Our target was a DUF6771 family protein from Sphingomonas: MAKRVNPDPALIDHAKDAISQSPCWARVGLTCGNERLREEALTTLAGAVVDRLTNPPPAIDPRQLQLF

The starting binder was a nanobody of 125 residues: EVQLLESGGGLVQPGGSLRLSCAASGRSLSAYPRGWFRQAPGKGREFVATIFGGGRITYYGDSVKGRFTISRDNSKNTAYLQMNSLRAEDTAVYYCAALDYIDPDDPSNVEVDYWGQGTQVTVSS

Co-folded model of the target and the binder:
Amino acid sequence: MAKRVNPDPALIDHAKDAISQSPCWARVGLTCGNERLREEALTTLAGAVVDRLTNPPPAIDPRQLQLF
Amino acid sequence: EVQLLESGGGLVQPGGSLRLSCAASGRSLSAYPRGWFRQAPGKGREFVATIFGGGRITYYGDSVKGRFTISRDNSKNTAYLQMNSLRAEDTAVYYCAALDYIDPDDPSNVEVDYWGQGTQVTVSS
Repeated sequence: MAKRVNPDPALIDHAKDAISQSPCWARVGLTCGNERLREEALTTLAGAVVDRLTNPPPAIDPRQLQLF
Repeated sequence: EVQLLESGGGLVQPGGSLRLSCAASGRSLSAYPRGWFRQAPGKGREFVATIFGGGRITYYGDSVKGRFTISRDNSKNTAYLQMNSLRAEDTAVYYCAALDYIDPDDPSNVEVDYWGQGTQVTVSS
């Protein structure tokens, strides 16, 4: 087995969704001058990503899209 | 989908205490800072307190510092406001909120995603 495993592209999409759906303060707080607030923001975003990857929502079924 | 429901309001004598609760439903709000605001009749909304998702970062309005304590329990999706040494001036409808943004230089300057319905607190002798 190679020492590196290439990430599944679907995991990237889930991670992107977790970050984009997080509250604005967490996304903005990554660049805040306040170290405690930066750490809080980082923990919040990382937690959201891990939660989304561990508990992904069901994939959208094309037949379900036709109902809308 | 997301709903915030305040409880614990009521009538209390000056010097008394009340504890407000704000239970969220619909989904987990653990990523959201939670806040309390109040509005007395004929006055604008006043910032009371906020608490960040981890529970370690809090901010208080000047009029309540040292008397009120905000807390949260993410396993119950609930925020709390312990109000001690109550005064007549604390009489208001108290609203809880889940915040999209808090200005770190002015914690009273917020963007709110969800508001509760409000609970009346009346401090009267």

The site was mostly helical. On the target, the loop residue Pro23 led into Cys24, Trp25 and Val28, a largely nonpolar patch, while Arg36, Leu37, Glu40, Thr43, Thr44 and Ala48 added a mix of charged, polar and greasy surfaces. Every structure and outcome here was computed, and none has been tested at the bench.

Each variant carried one mutation and was compared with its parent, the best design up to that point. Residues are numbered sequentially along each chain, rather than by an antibody scheme.

## Variant 1: D100F

We began in the binder's CDR3 with D100F, and predicted binding came out worse than the parent's. Asp100 had paired its backbone with those of target Cys24 and Trp25, and its side chain had hydrogen-bonded to the Cys24 backbone. Phenylalanine cannot make that side-chain bond, which may be partly why the variant could not be placed reliably.

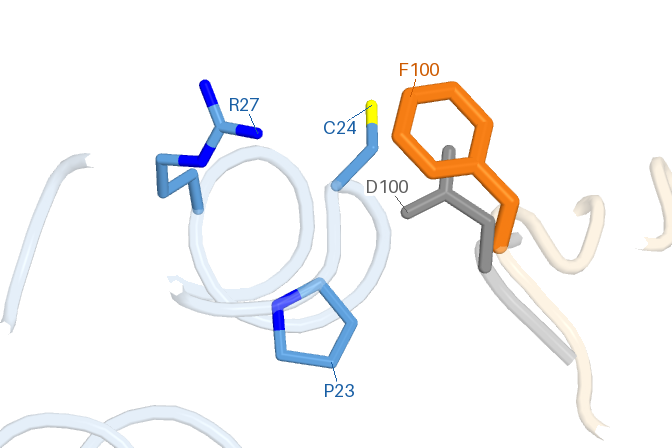
D100F near Pro23, Cys24 and Arg27, with the old side chain in gray, the new one in orange and target residues in blue. In every panel, a dashed line is a polar contact in that particular model; a bond that most other predictions lack is treated as absent in the text.

## Variant 2: S30I

Benchmarked against the parent, the S30I variant in CDR1 ranked lower for predicted binding. Ser30 had made no lasting contact with the target, and with isoleucine the binding arrangement became uncertain. The contacts did not explain this loss.

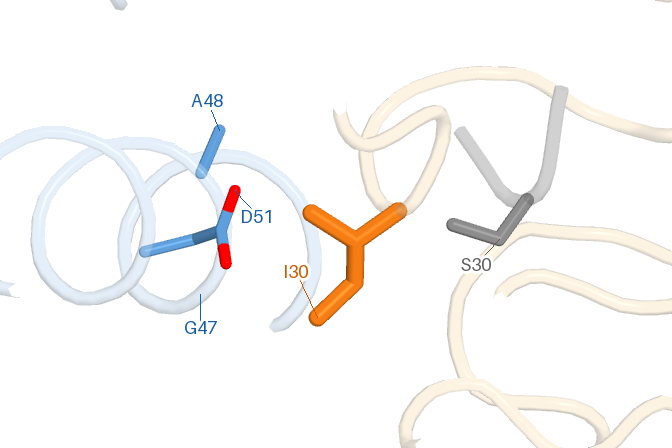
S30I with target Gly47, Ala48 and Asp51.

## Variant 3: Y101R

Binding-wise, the Y101R variant was predicted to be impaired. Tyr101, in CDR3, had rested against target Cys24 and Trp25, and arginine left no dependable model of the complex. A flexible, charged side chain was probably a poor substitute for a ring on this nonpolar patch.

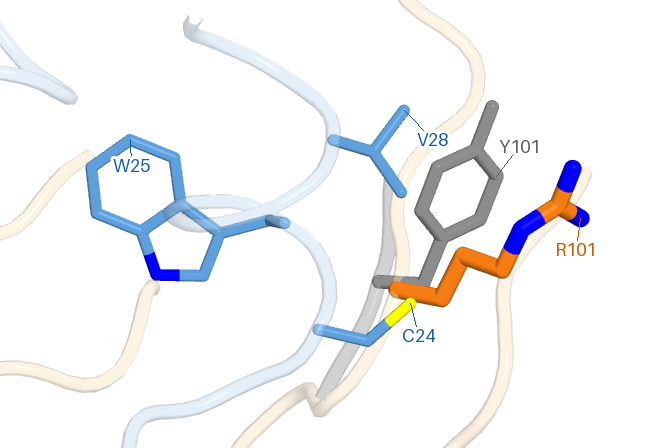
Y101R with target Cys24, Trp25 and Val28.

## Variant 4: G53P

Put simply, G53P was predicted to make the binder stick far more tightly. Gly53, in CDR2, had made a backbone hydrogen bond to target Glu40. Proline gave that up and laid its ring against target Trp25. The nonpolar contact, perhaps helped by a stiffer loop, apparently outweighed the lost bond. This variant became the parent.

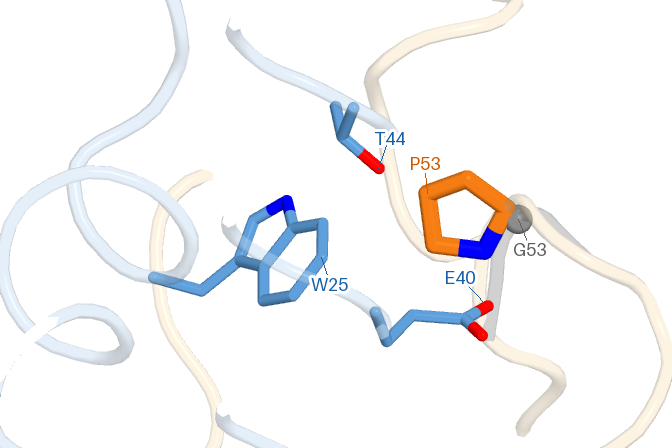
G53P with target Trp25, Glu40 and Thr44.

## Variant 5: I57L

Computed affinity following I57L, also in CDR2, turned out lower. Leucine touched target Arg36, Leu37 and Glu40 just as isoleucine had, but elsewhere binder Tyr101 lost contact with target Trp25. Moving one branch of a side chain may have shifted how the whole binder sat.

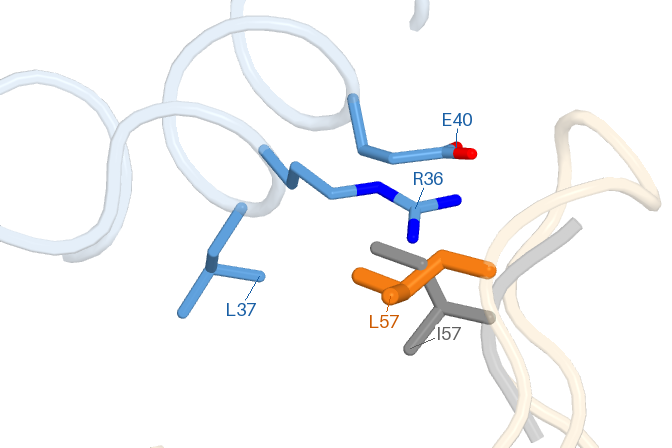
I57L with target Arg36, Leu37 and Glu40.

## Variant 6: G54P

Next came G54P, and against the parent the prediction read far worse. Binder Gly54 had hydrogen-bonded through its backbone to target Glu40, and the variant found no convincing placement. Proline has no amide hydrogen to donate and restricts the backbone, so either property could have been responsible. What suited position 53 did not transfer next door.

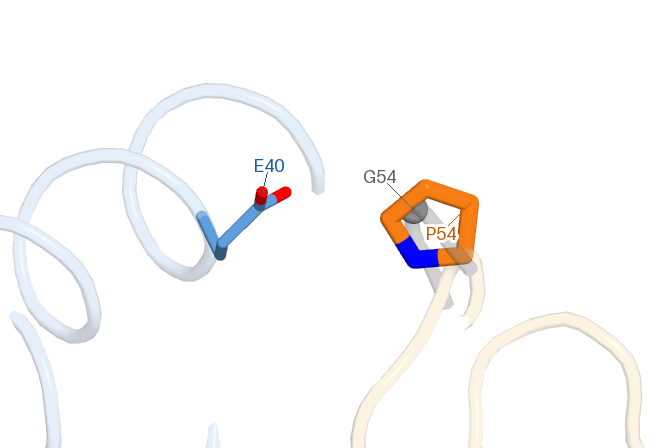
G54P with target Glu40.

## Variant 7: A31V

Set against the parent, the A31V variant ranked higher for predicted binding. Ala31, in CDR1, had touched target Pro23 and made a backbone hydrogen bond to target Trp25. Valine kept both and also reached target Thr44, suggesting that its extra methyl groups filled spare room. A31V was carried forward with G53P.

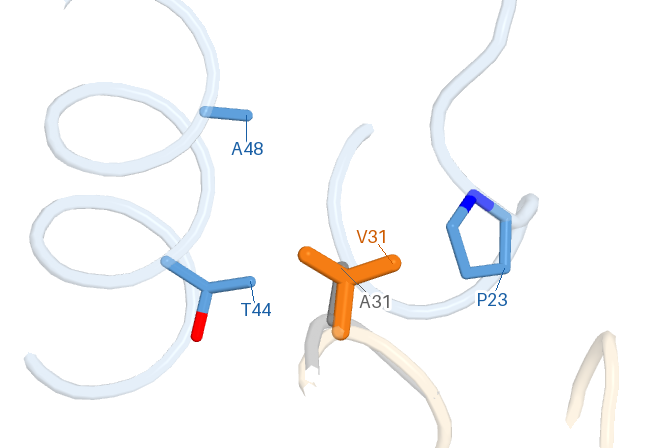
A31V with target Pro23, Thr44 and Ala48.

## Variant 8: Y32Q

In terms of modelled binding, the Y32Q variant was severely impaired. Binder Tyr32 had leaned on target Pro23, and with glutamine the complex was no longer well defined. Aromatic rings pack well against proline, and a flexible amide probably could not supply that flat face.

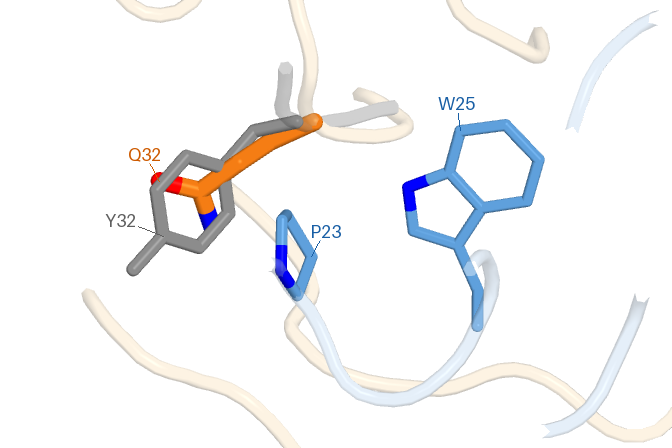
Y32Q with target Pro23 and Trp25.

## Variant 9: F52P

In plain terms, F52P was expected to make the binder hold on far less tightly. Phe52, in CDR2, had spanned target Trp25, Leu37 and Glu40, linking both parts of the site. The proline variant could not be positioned with confidence, plausibly because it lacked that reach and also distorted the backbone.

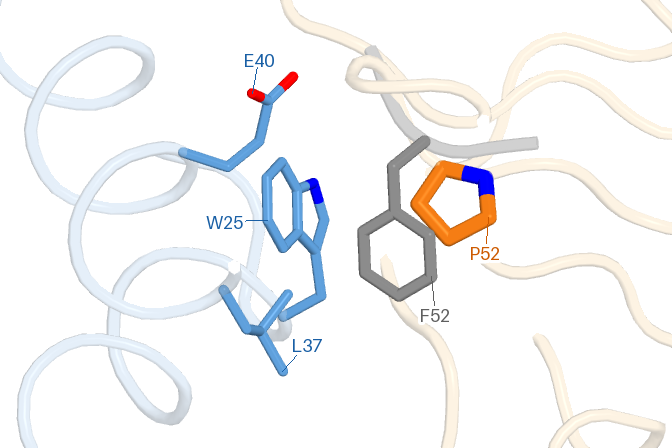
F52P with target Trp25, Leu37 and Glu40.

## Variant 10: L99M

Predicted affinity after L99M, in CDR3, came out lower. Leucine had only grazed target Pro23 and Trp25, and methionine did the same, so the contacts offered no explanation.

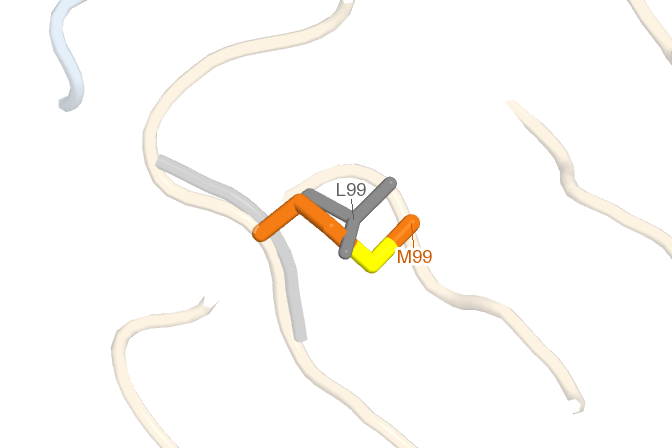
L99M, with no target residue close enough to be drawn.

## Variant 11: I57R

For I57R versus the parent, the computed verdict was far worse. Binder Ile57 had lain across target Arg36, Leu37 and Glu40. Arginine still touched Glu40 and formed a salt bridge with it, but brought positive charge close to Arg36. Meanwhile, Glu40 lost its packing with binder Phe52, its backbone hydrogen bond from Gly54 and its salt bridge with Arg56. The new charge pair seemed to cost much more than it gave.

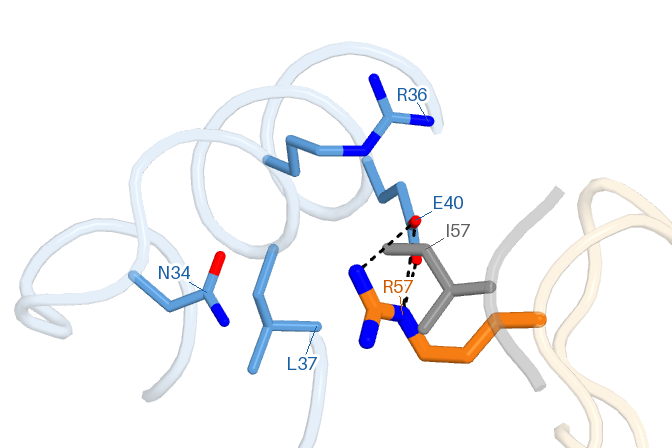
I57R with target Asn34, Arg36, Leu37 and Glu40.

## Variant 12: F52Q

Compared with the parent, the F52Q variant ranked far lower for predicted binding. Where binder Phe52 had covered target Trp25, Leu37 and Glu40, glutamine gave no trustworthy arrangement. Glutamine lacks proline's backbone constraints, so the two results together pointed to the missing aromatic ring as the likely cause.

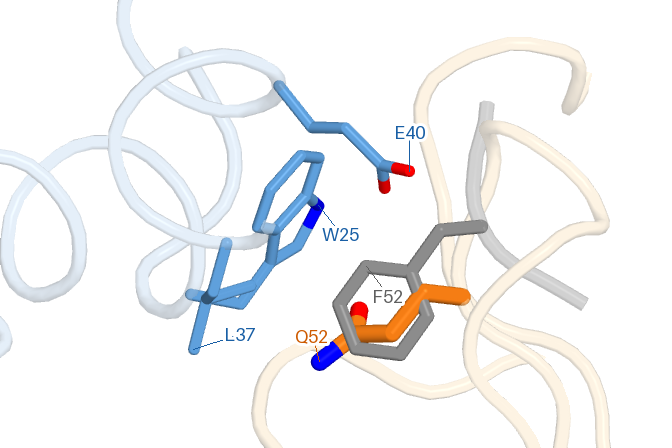
F52Q with target Trp25, Leu37 and Glu40.

## Variant 13: R56D

As for binding, the R56D variant in CDR2 was predicted to be greatly impaired. The backbone hydrogen bond to target Arg36 survived, but the salt bridge with target Glu40 disappeared, and binder Phe52 and Ile57 lost touch with Glu40 too. Aspartate presumably repelled the glutamate, disturbing the packing around it.

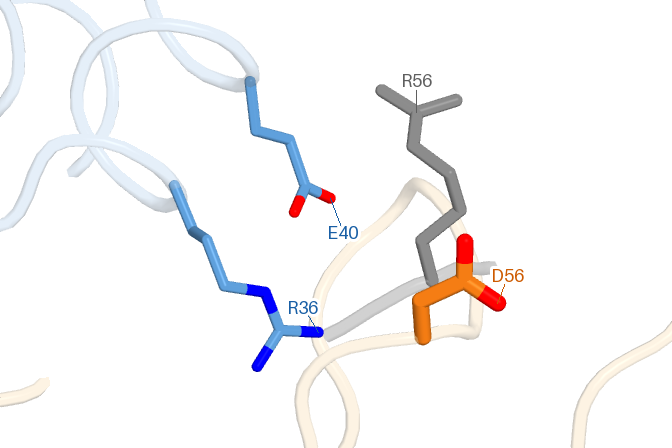
R56D with target Arg36 and Glu40.

## Variant 14: G54T

Simply stated, G54T made the modelled binder stick more tightly. Threonine kept glycine's backbone hydrogen bond to target Glu40, added one from its hydroxyl, and nestled against Glu40 and Thr43. Binder Pro53 also gained contact with target Thr44. Unlike proline here, threonine appeared to build on the existing bond. It joined G53P and A31V in the parent.

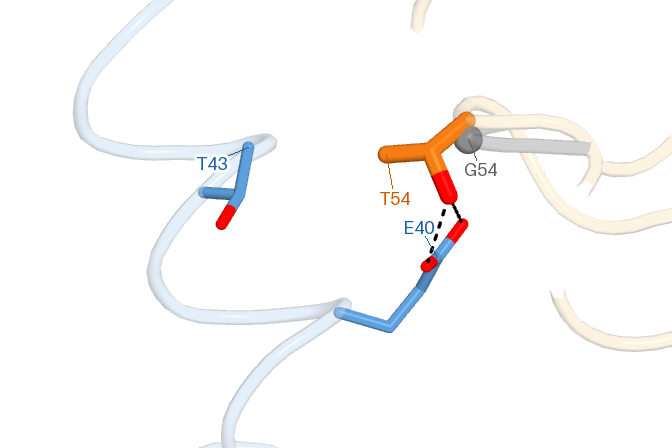
G54T with target Glu40 and Thr43.

## Variant 15: D100N

Expected affinity following D100N turned out about the same. Like aspartate, asparagine paired its backbone with target Cys24 and Trp25, sat against Cys24 and hydrogen-bonded to its backbone. That suggested the negative charge was dispensable. The parent kept Asp100.

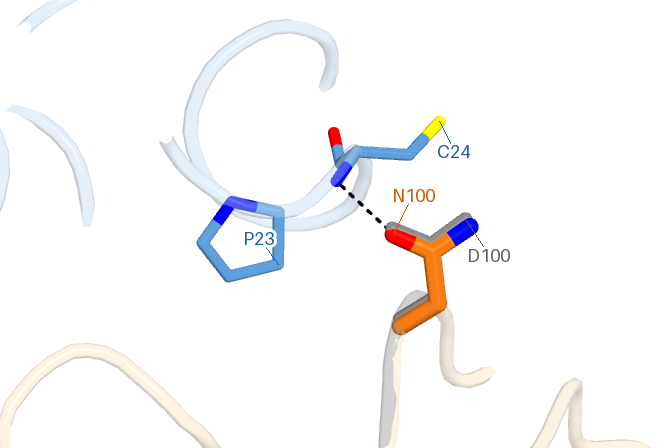
D100N with target Pro23 and Cys24.

## Variant 16: D100F

D100F then came up on the current parent, and the prediction read worse. This time the complex could be interpreted. Phenylalanine kept the backbone pairing with target Cys24 and Trp25 and touched Pro23 as well as Cys24, but the side-chain hydrogen bond to the Cys24 backbone was gone. That bond, shared by aspartate and asparagine, seemed worth more than extra packing.

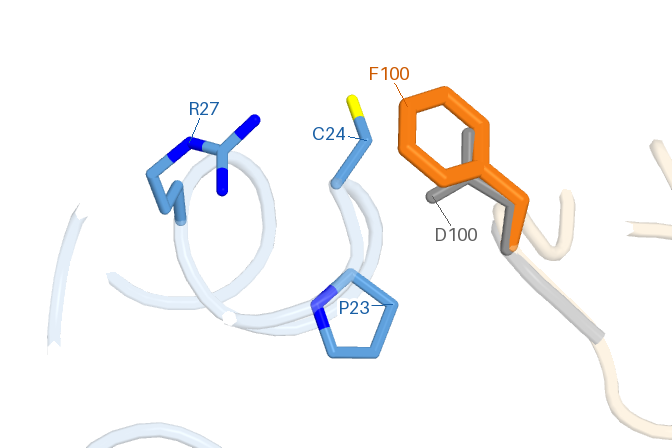
D100F with target Pro23, Cys24 and Arg27.

## Variant 17: N109D

Benchmarked against the parent, the N109D variant ranked about equally for predicted binding. Neither residue at this CDR3 position held a steady contact with the target, which probably left the added charge little to act on. The mutation was not kept.

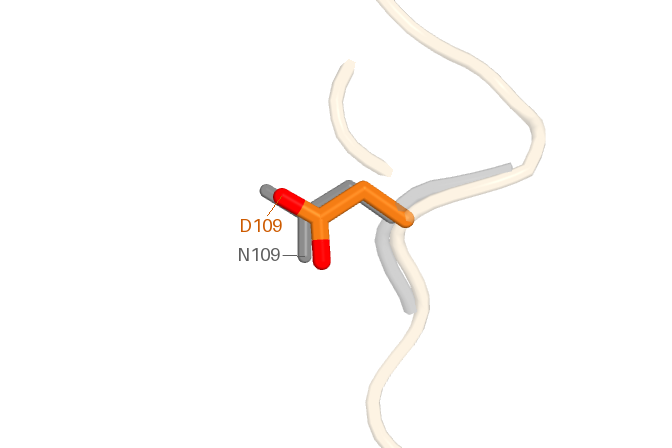
N109D, with no target residue near enough to be shown.

## Variant 18: T54R

Binding-wise, the T54R variant was computed to be impaired. Arginine still lay against target Glu40 and Thr43, but traded threonine's backbone and side-chain hydrogen bonds to Glu40 for a salt bridge. Binder Phe52 came away from Glu40, and binder Pro53 from target Thr44. As at position 57, a new salt bridge apparently could not repay the disruption around it.

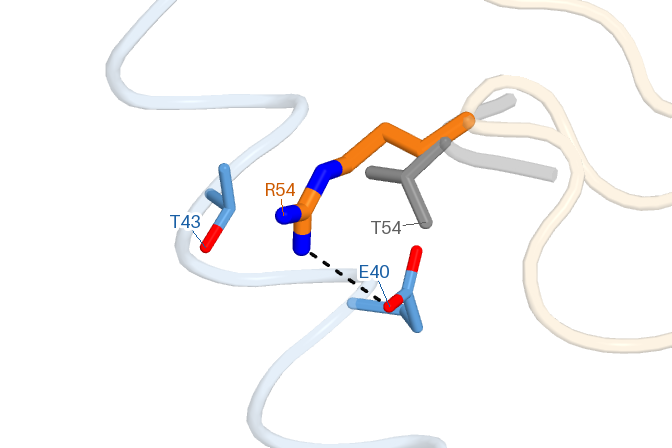
T54R with target Glu40 and Thr43.

## The resulting design

The best design overall carried A31V, G53P and G54T: EVQLLESGGGLVQPGGSLRLSCAASGRSLSVYPRGWFRQAPGKGREFVATIFPTGRITYYGDSVKGRFTISRDNSKNTAYLQMNSLRAEDTAVYYCAALDYIDPDDPSNVEVDYWGQGTQVTVSS

It ranked far above the starting nanobody for predicted binding, although confidence in its modelled interface was only moderate.

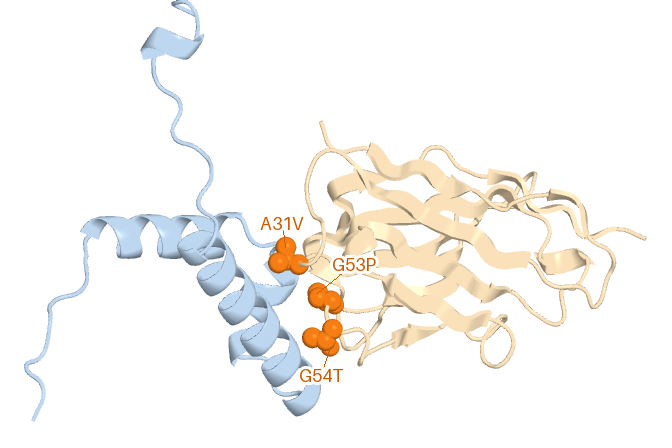
The whole final complex, with the target in pale blue, the binder in pale orange and the side chains from A31V, G53P and G54T as orange spheres.

So what did this target want from a binder? Around target Pro23, Cys24 and Trp25, the predictions favored rings and compact nonpolar groups. That meant aromatics at binder positions 32, 52 and 101, proline at 53, and valine at 31, reaching to target Thr44. Binder Pro33 and Pro104 also touched target Trp25 and Leu37, respectively, but were never varied. At binder position 100, the preference was for a small hydrogen-bonding side chain, either aspartate or asparagine.

Around target Glu40, the predictions favored threonine at binder position 54, bonding through both backbone and hydroxyl, and isoleucine at 57. Arginine was preferred to aspartate at 56, though the final model showed only its backbone bond to target Arg36, so avoiding negative charge there may matter more than the salt bridge.

The predictions argued against replacing those aromatics with polar side chains, and against proline at binder positions 52 or 54, phenylalanine at 100, and arginine at 54 or 57. Even the mild-looking S30I, I57L and L99M were disfavored. The predicted gains came from modestly enlarging small residues already at the interface, adding contact while leaving their neighbors' interactions largely in place.